# Antibody Fv variants against the FAD assembly factor SdhE

Target, SdhE from Fusobacteriales: MKGWIEEYAILRKFIEKYCEEQDKNRLIEILNMKDRFLFKYFVNEFSKLKILNKMTEEELKEYKEKIMIYI

Starting Fv: VH: QVQLVQSGAEVKKPGSSVKVSCKASGYTFTSLFLSWVRQAPGQGLEYLGIINAGDGQKNYNEKFKGRVTITADKSTSTAYMELSSLRSEDTAVYYCARLHFFTLSGSKEKDVWGQGTMVTVSS VL: DVVMTQSPLSLPVTLGQPASISCRSSQSVRRGERLTLLYWFQQRPGQSPRRLIYEVSNRDSGVPDRFSGSGSGTDFTLKISRVEAEDVGVYYCMQGNVYSVTFGQGTKLEIK

The predicted pose of the binder on its target:
Amino acid sequence: MKGWIEEYAILRKFIEKYCEEQDKNRLIEILNMKDRFLFKYFVNEFSKLKILNKMTEEELKEYKEKIMIYI
Amino acid sequence: QVQLVQSGAEVKKPGSSVKVSCKASGYTFTSLFLSWVRQAPGQGLEYLGIINAGDGQKNYNEKFKGRVTITADKSTSTAYMELSSLRSEDTAVYYCARLHFFTLSGSKEKDVWGQGTMVTVSS
Amino acid sequence: DVVMTQSPLSLPVTLGQPASISCRSSQSVRRGERLTLLYWFQQRPGQSPRRLIYEVSNRDSGVPDRFSGSGSGTDFTLKISRVEAEDVGVYYCMQGNVYSVTFGQGTKLEIK
Repeated sequence: MKGWIEEYAILRKFIEKYCEEQDKNRLIEILNMKDRFLFKYFVNEFSKLKILNKMTEEELKEYKEKIMIYI
Repeated sequence: QVQLVQSGAEVKKPGSSVKVSCKASGYTFTSLFLSWVRQAPGQGLEYLGIINAGDGQKNYNEKFKGRVTITADKSTSTAYMELSSLRSEDTAVYYCARLHFFTLSGSKEKDVWGQGTMVTVSS
Repeated sequence: DVVMTQSPLSLPVTLGQPASISCRSSQSVRRGERLTLLYWFQQRPGQSPRRLIYEVSNRDSGVPDRFSGSGSGTDFTLKISRVEAEDVGVYYCMQGNVYSVTFGQGTKLEIK
């Protein structure tokens, strides 16, 4: 079974840094389900957020290299 | 914007199968999660299942497991729902839809529905 | 599976008056402390459904602010503060567990 330990850590970091308080805990709860089907669904939906525009160049490079490969 | 265009109406006999198509455009097909929902005449909505168009993983409503098959063809950007062993109770409009199950504050993504495909099962 | 029960099933309303639709789930649709996967859809005559409200109380973009959702646990409500002619249609609640999505029976809203 494929693990996404690094990917989850990256997503949590960006959730905590850039998401509004009302979204943070909710998104972390979805991510903590650690479900294979929902992980790809989550990445797909999360990558549509305007918060990606707030990322530094280095953060966006990390996101594209480690996360967007699943979409 | 995502558009979902479905195949035309079908008339089927009991015991046969029907395969409804749903062609997606205006978005990267392999990034879509597509659901199938039906509605019998004068009745409410009933969920059939969902497919990840990127990797082909799918989940079915238990009620239809064994009779429904949901597939996706990346080369034509088309999803399919096939229902076998048809009965008169399967007469319904069948919709494909992009439903958003996790929506964020400030998200502007709306659900998108196909136009529906009427399937009539009669002898 | 989670059974979603709406009331009333038929809702005649005088134009300009408020409308209220109840949705009750057979078990909690809450997913943890902060996540409740409860949605409202509108289906106008002859049209495909469209989502109005996501996660209990959040209006989709372009949905008039006369629509509001509320509730918790197993009891949820959709309200229309002043019904307009364009609001005629059938309203469905839905619980959004992607493995077992279920809809309420629908509430037909009519102008009387």

The site was largely helical, with a hydrophobic patch (I30, M33, F37, L38, Y41) among charged residues including R26, E29, D35 and K40. All structures and binding effects described here were computed, not measured. Binder residues carry H: or L: for the heavy or light chain, target residues have no prefix, and numbering is sequential along each chain. Each step was made from, and compared with, the best design so far, called the incumbent.

## The hydrophobic patch and its polar surroundings

Step 1 combined F to S at position H:33, K to W at H:58 and R to F at L:31. H:F33 had rested against F37, K40 and Y41, H:K58 had grazed F37, and L:R31 had contacted M33. The variant underperformed in silico. It could not be placed reliably on the target, so the contacts offered no explanation and no single swap could be blamed.

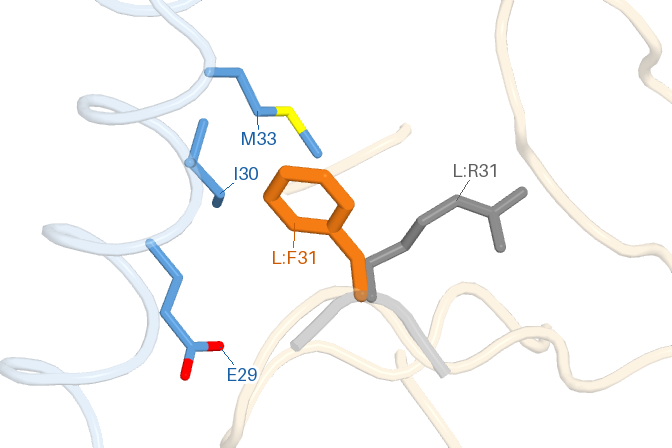
R to F at L:31, overlaid on the incumbent's pose, with the old side chain gray, the new one orange and target residues E29, I30 and M33 blue. Each close-up shows one of several predicted models, with close polar atoms joined by dashes; the text goes by what most predictions agree on, which may be fewer bonds.

Step 2 swapped E to F at position L:33, where the glutamate had made a backbone hydrogen bond to E29 while holding a like charge near it. Predicted binding was essentially unchanged. The bond persisted and L:Y99 gained contact with F37, but removing the charge was apparently not enough to help.

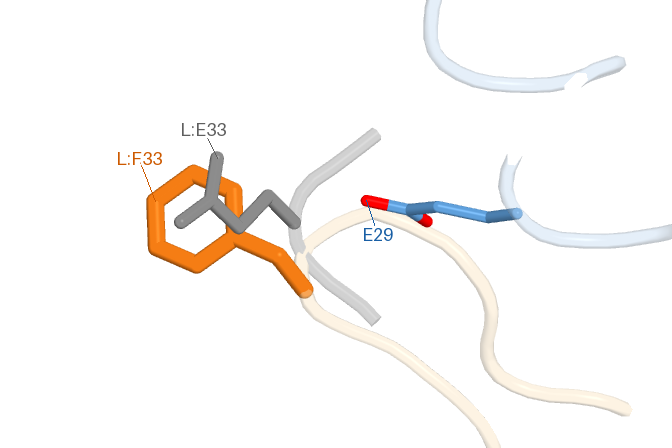
E to F at L:33, with target residue E29.

In step 3, S to K at position H:105 replaced a serine that hydrogen-bonded to D23. The swap was predicted to be tolerated, without benefit. Lysine lay against Q22 and D23 but formed no salt bridge, and L:R34 lost its packing against E29. The gains and losses may have cancelled.

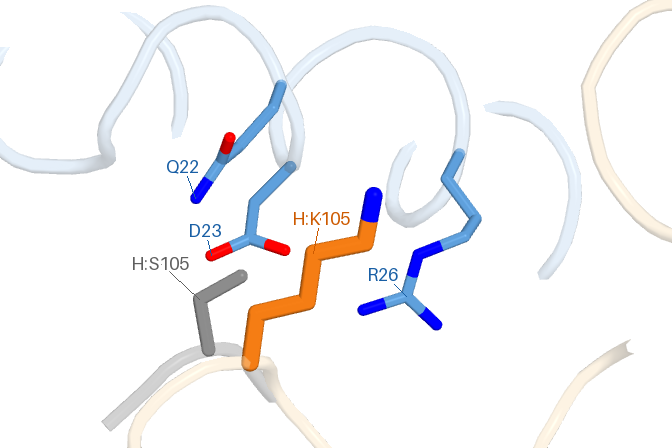
S to K at H:105, with target residues Q22, D23 and R26.

Step 4 joined K to G at position H:108, E to H at L:33 and E to Q at L:55. H:K108 had lacked any steady target contact, L:E33 had bonded to E29 through the backbone, and L:E55 had formed a salt bridge with R26. The predicted effect was neutral. Glycine made no steady contact either, histidine kept the backbone bond, and L:L35 reached E29. Glutamine packed against R26 and hydrogen-bonded to it, plausibly standing in for the salt bridge.

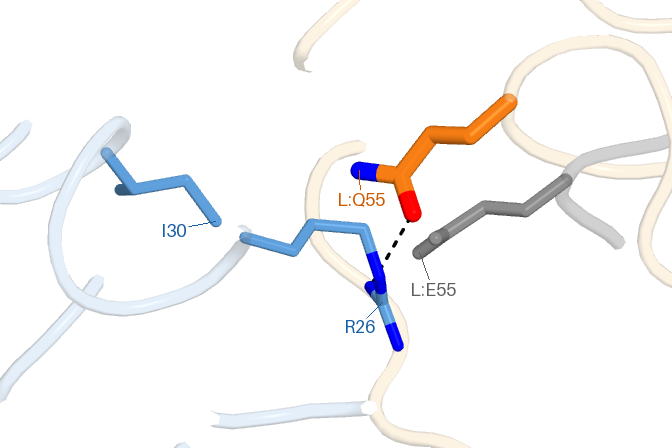
E to Q at L:55, with target residues R26 and I30.

Step 5 changed F to L at position H:33, removing the ring that met F37, K40 and Y41. The variant roughly matched the incumbent in silico. Leucine retained F37 and Y41, and H:N52 picked up F37. This hydrophobic contact perhaps offset the loss of the H:S31 bond to N44, the H:D55 salt bridge to K40 and L:R34 packing against E29.

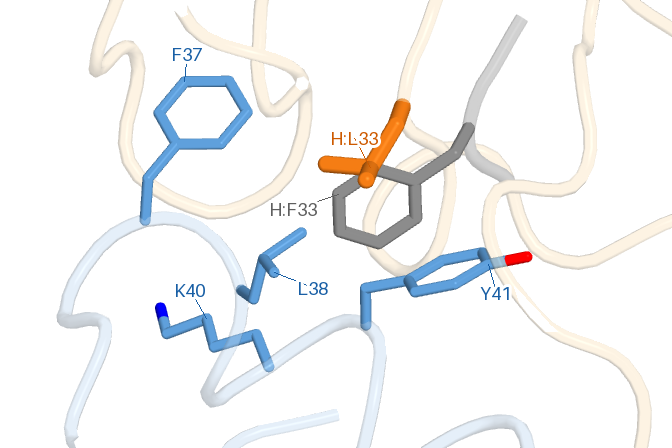
F to L at H:33, with target residues F37, L38, K40 and Y41.

Step 6 introduced Q to M at position H:57, F to K at H:102 and E to H at L:33. H:Q57 had touched F37, H:F102 had nestled among I30, L38 and Y41, and L:E33 had made its backbone bond to E29. Together the swaps were predicted to be damaging, and the binding geometry was uncertain. Placing a lysine charge in the hydrophobic patch was a plausible cause, although that swap was not tested alone.

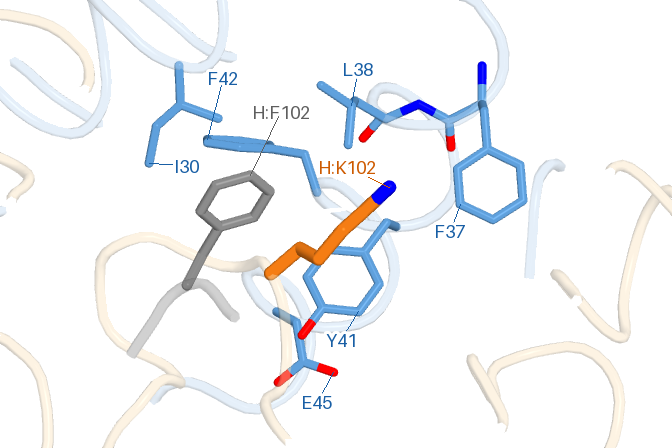
F to K at H:102, overlaid on the incumbent's pose, with target residues including I30, L38 and Y41.

Step 7 tried E to Y at position L:33, again replacing the acid beside E29. Predicted binding stayed about level. Tyrosine kept the backbone bond, which needs no particular side chain, and added no contact, while L:R31 lost touch with M33.

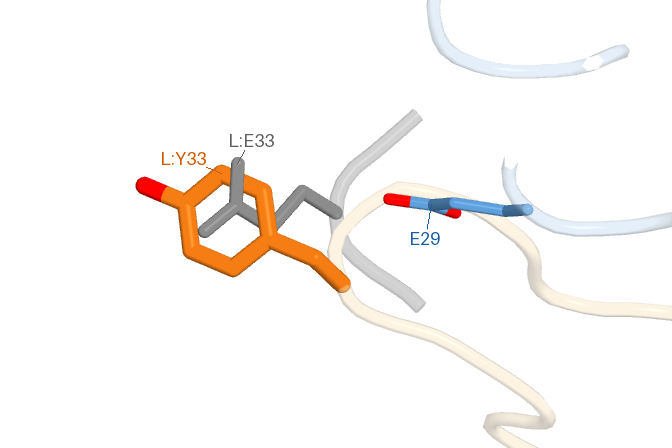
E to Y at L:33, with target residue E29.

In step 8, F to W at position H:33 enlarged the ring facing F37, K40 and Y41. This was predicted to be tolerated but no better. Tryptophan held F37 and Y41 without K40, and packing shifted elsewhere, with L:V98 reaching Y41. The site seemed to accommodate extra bulk without rewarding it.

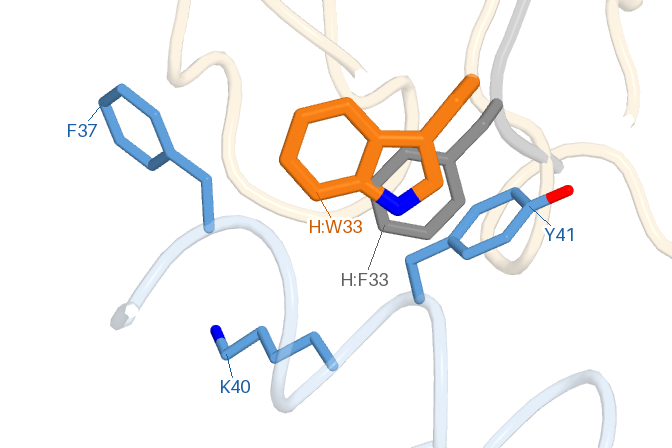
F to W at H:33, with target residues F37, K40 and Y41.

## The light chain at R26 and E29

Step 9 swapped E to L at position L:55, the salt-bridge partner of R26. Predicted binding was weaker, leaving the starting design as the incumbent. No dependable model of the complex emerged, but leucine can offer arginine neither a charge nor a side-chain hydrogen bond, which suggested that R26 needed a polar partner.

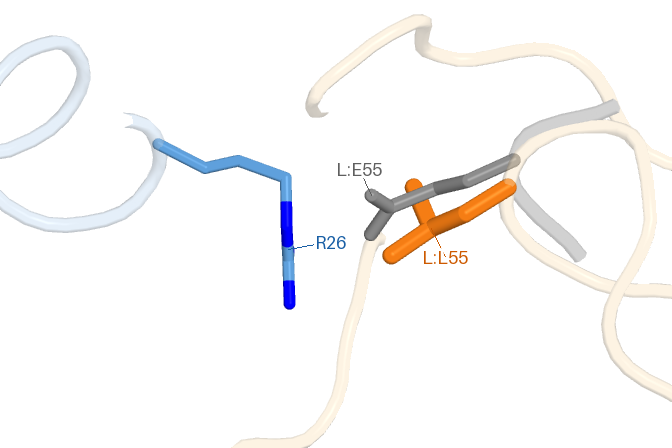
E to L at L:55, overlaid on the incumbent's pose, with target residue R26.

Step 10 made the swap E to N at position L:33, the acid whose backbone bonded to E29. The variant outperformed the incumbent in silico and replaced it. The bond remained and L:Y99 gained F37. Charge relief may have contributed, but phenylalanine had produced the same changes without benefit, so the contacts did not explain asparagine's advantage.

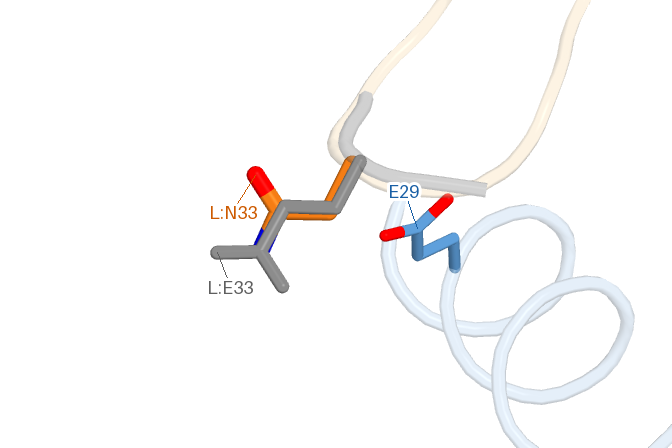
E to N at L:33, with target residue E29.

Step 11 changed R to H at position L:34, whose contact in the incumbent was a backbone hydrogen bond to E29. The swap was predicted to stabilize the complex and was kept. Histidine preserved the bond and settled against N25 and E29, while the heavy chain gained packing at F37, D23 and Q22. A compact ring may have fitted this helix surface better than a long, flexible arginine.

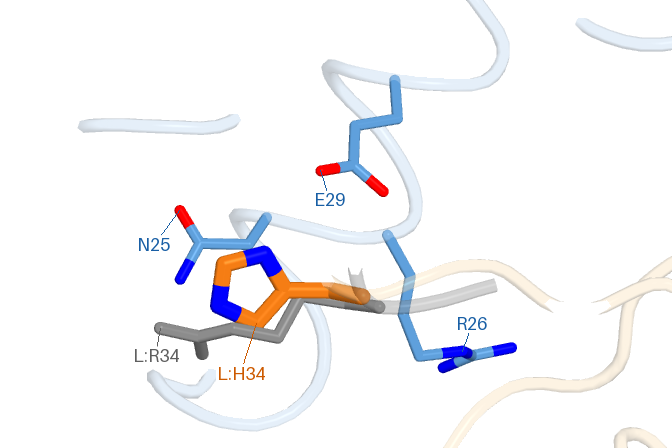
R to H at L:34, with target residues N25, R26 and E29.

## The CDR3 loops at Y41 and D35

In step 12, H to L at position H:100 replaced a residue that only brushed Y41 and E45. The predicted effect was positive, and leucine was carried forward. It made just a glancing contact with Y41, so the interface did not account for the gain.

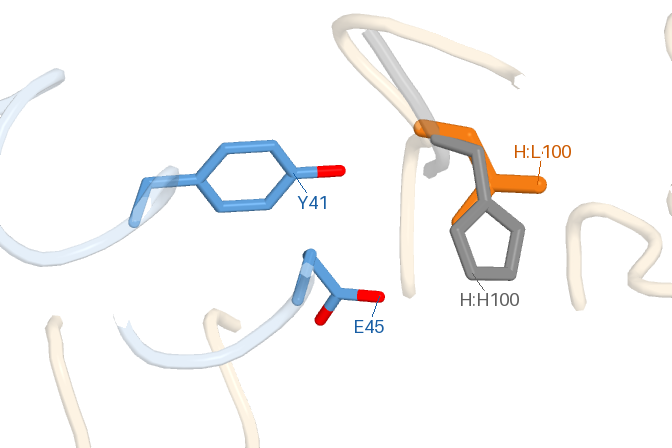
H to L at H:100, with target residues Y41 and E45.

Step 13 swapped Y to R at position L:99, where tyrosine had hydrogen-bonded to D35 and lain against D35 and F37. Predicted binding was stronger, and the variant became the incumbent. Arginine kept that packing and formed a salt bridge with D35, the likely source of the benefit. H:S31 also gained a backbone bond to K48, and L:V98 reached Y41.

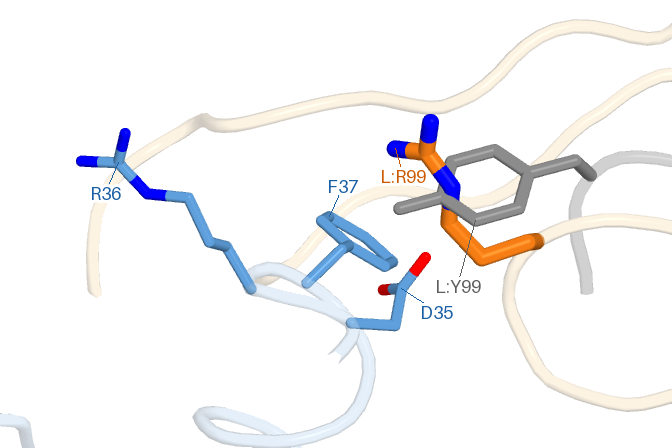
Y to R at L:99, with target residues D35, R36 and F37.

## The heavy chain at F37 and K40

Step 14 tested Q to W at position H:57, which had rested against F37. The predicted effect was negative, and the swap was dropped. Tryptophan still met F37, but H:N59 no longer did, suggesting that the large ring crowded out its neighbor.

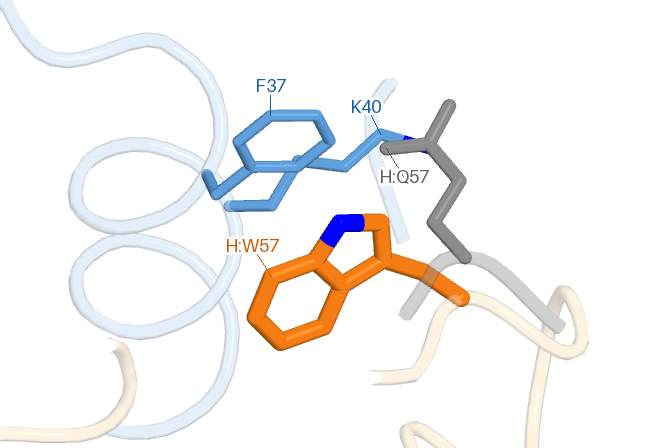
Q to W at H:57, with target residues F37 and K40.

Step 15 combined Q to E at position H:57, N to V at H:59 and N to E at L:33. Both heavy-chain residues had touched F37, and L:N33 had held the backbone bond to E29. The set was predicted to be advantageous and was adopted whole. Those contacts survived, H:E57 added a salt bridge to K40 and L:H34 reached R26, although the H:S31 and L:V98 contacts gained in step 13 disappeared. The new charge pair and a nonpolar valine beside F37 may both have helped, but no swap was isolated.

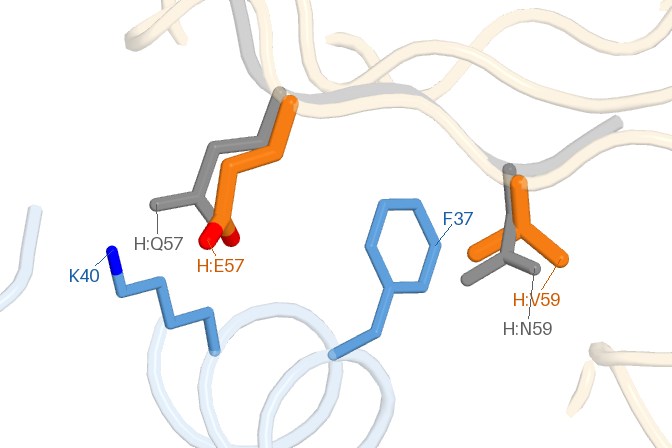
Q to E at H:57 and N to V at H:59, with target residues F37 and K40.

Step 16 repeated F to L at position H:33, where the ring now contacted N44 as well as F37, K40 and Y41. The swap was predicted to destabilize the complex severely and was rejected. Leucine kept only F37 and Y41. Although H:L104 gained E45 and F46, the H:E57 salt bridge to K40, the H:S31 bond to N44 and H:Y27 packing against K48 were lost. Since the same swap had been neutral in step 5, the interface had probably come to depend on the ring, perhaps to position K40 for H:E57.

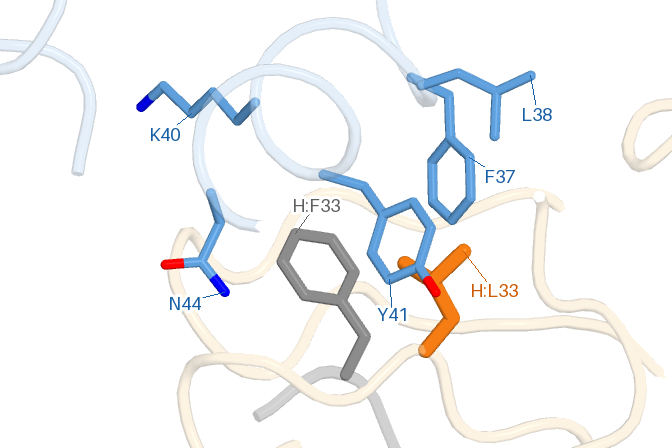
F to L at H:33, with target residues F37, L38, K40, Y41 and N44.

## The whole interface

The best design was the variant from step 15: VH: QVQLVQSGAEVKKPGSSVKVSCKASGYTFTSLFLSWVRQAPGQGLEYLGIINAGDGEKVYNEKFKGRVTITADKSTSTAYMELSSLRSEDTAVYYCARLLFFTLSGSKEKDVWGQGTMVTVSS VL: DVVMTQSPLSLPVTLGQPASISCRSSQSVRRGEHLTLLYWFQQRPGQSPRRLIYEVSNRDSGVPDRFSGSGSGTDFTLKISRVEAEDVGVYYCMQGNVRSVTFGQGTKLEIK

It far outperformed the start in silico, with a confidently modelled interface. It differed by H:E57, H:V59, H:L100, L:H34 and L:R99, position L:33 having returned to glutamate.

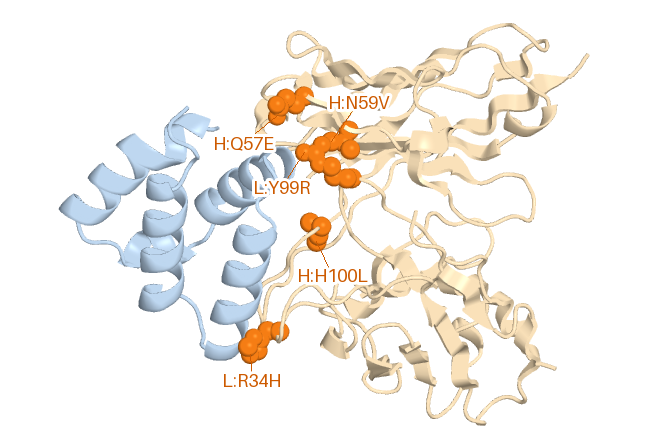
The final complex, with the target pale blue, the binder pale orange and side chains that differ from the start as orange spheres.

The predictions favored a hydrophobic center, with H:F33 against F37 and Y41 and H:F102 against I30 and Y41. Around it they favored complementary charges: acids at H:55 and H:57 for K40, arginine at L:99 for D35, and glutamate, or possibly glutamine, at L:55 for R26. Histidine was preferred at L:34 and leucine at H:100, whereas L:33 bonded through its backbone and accepted varied side chains. The predictions argued against leucine at L:55, tryptophan at H:57 and, less certainly, a charge at H:102. They also disfavored shrinking H:F33 once the surrounding contacts were in place.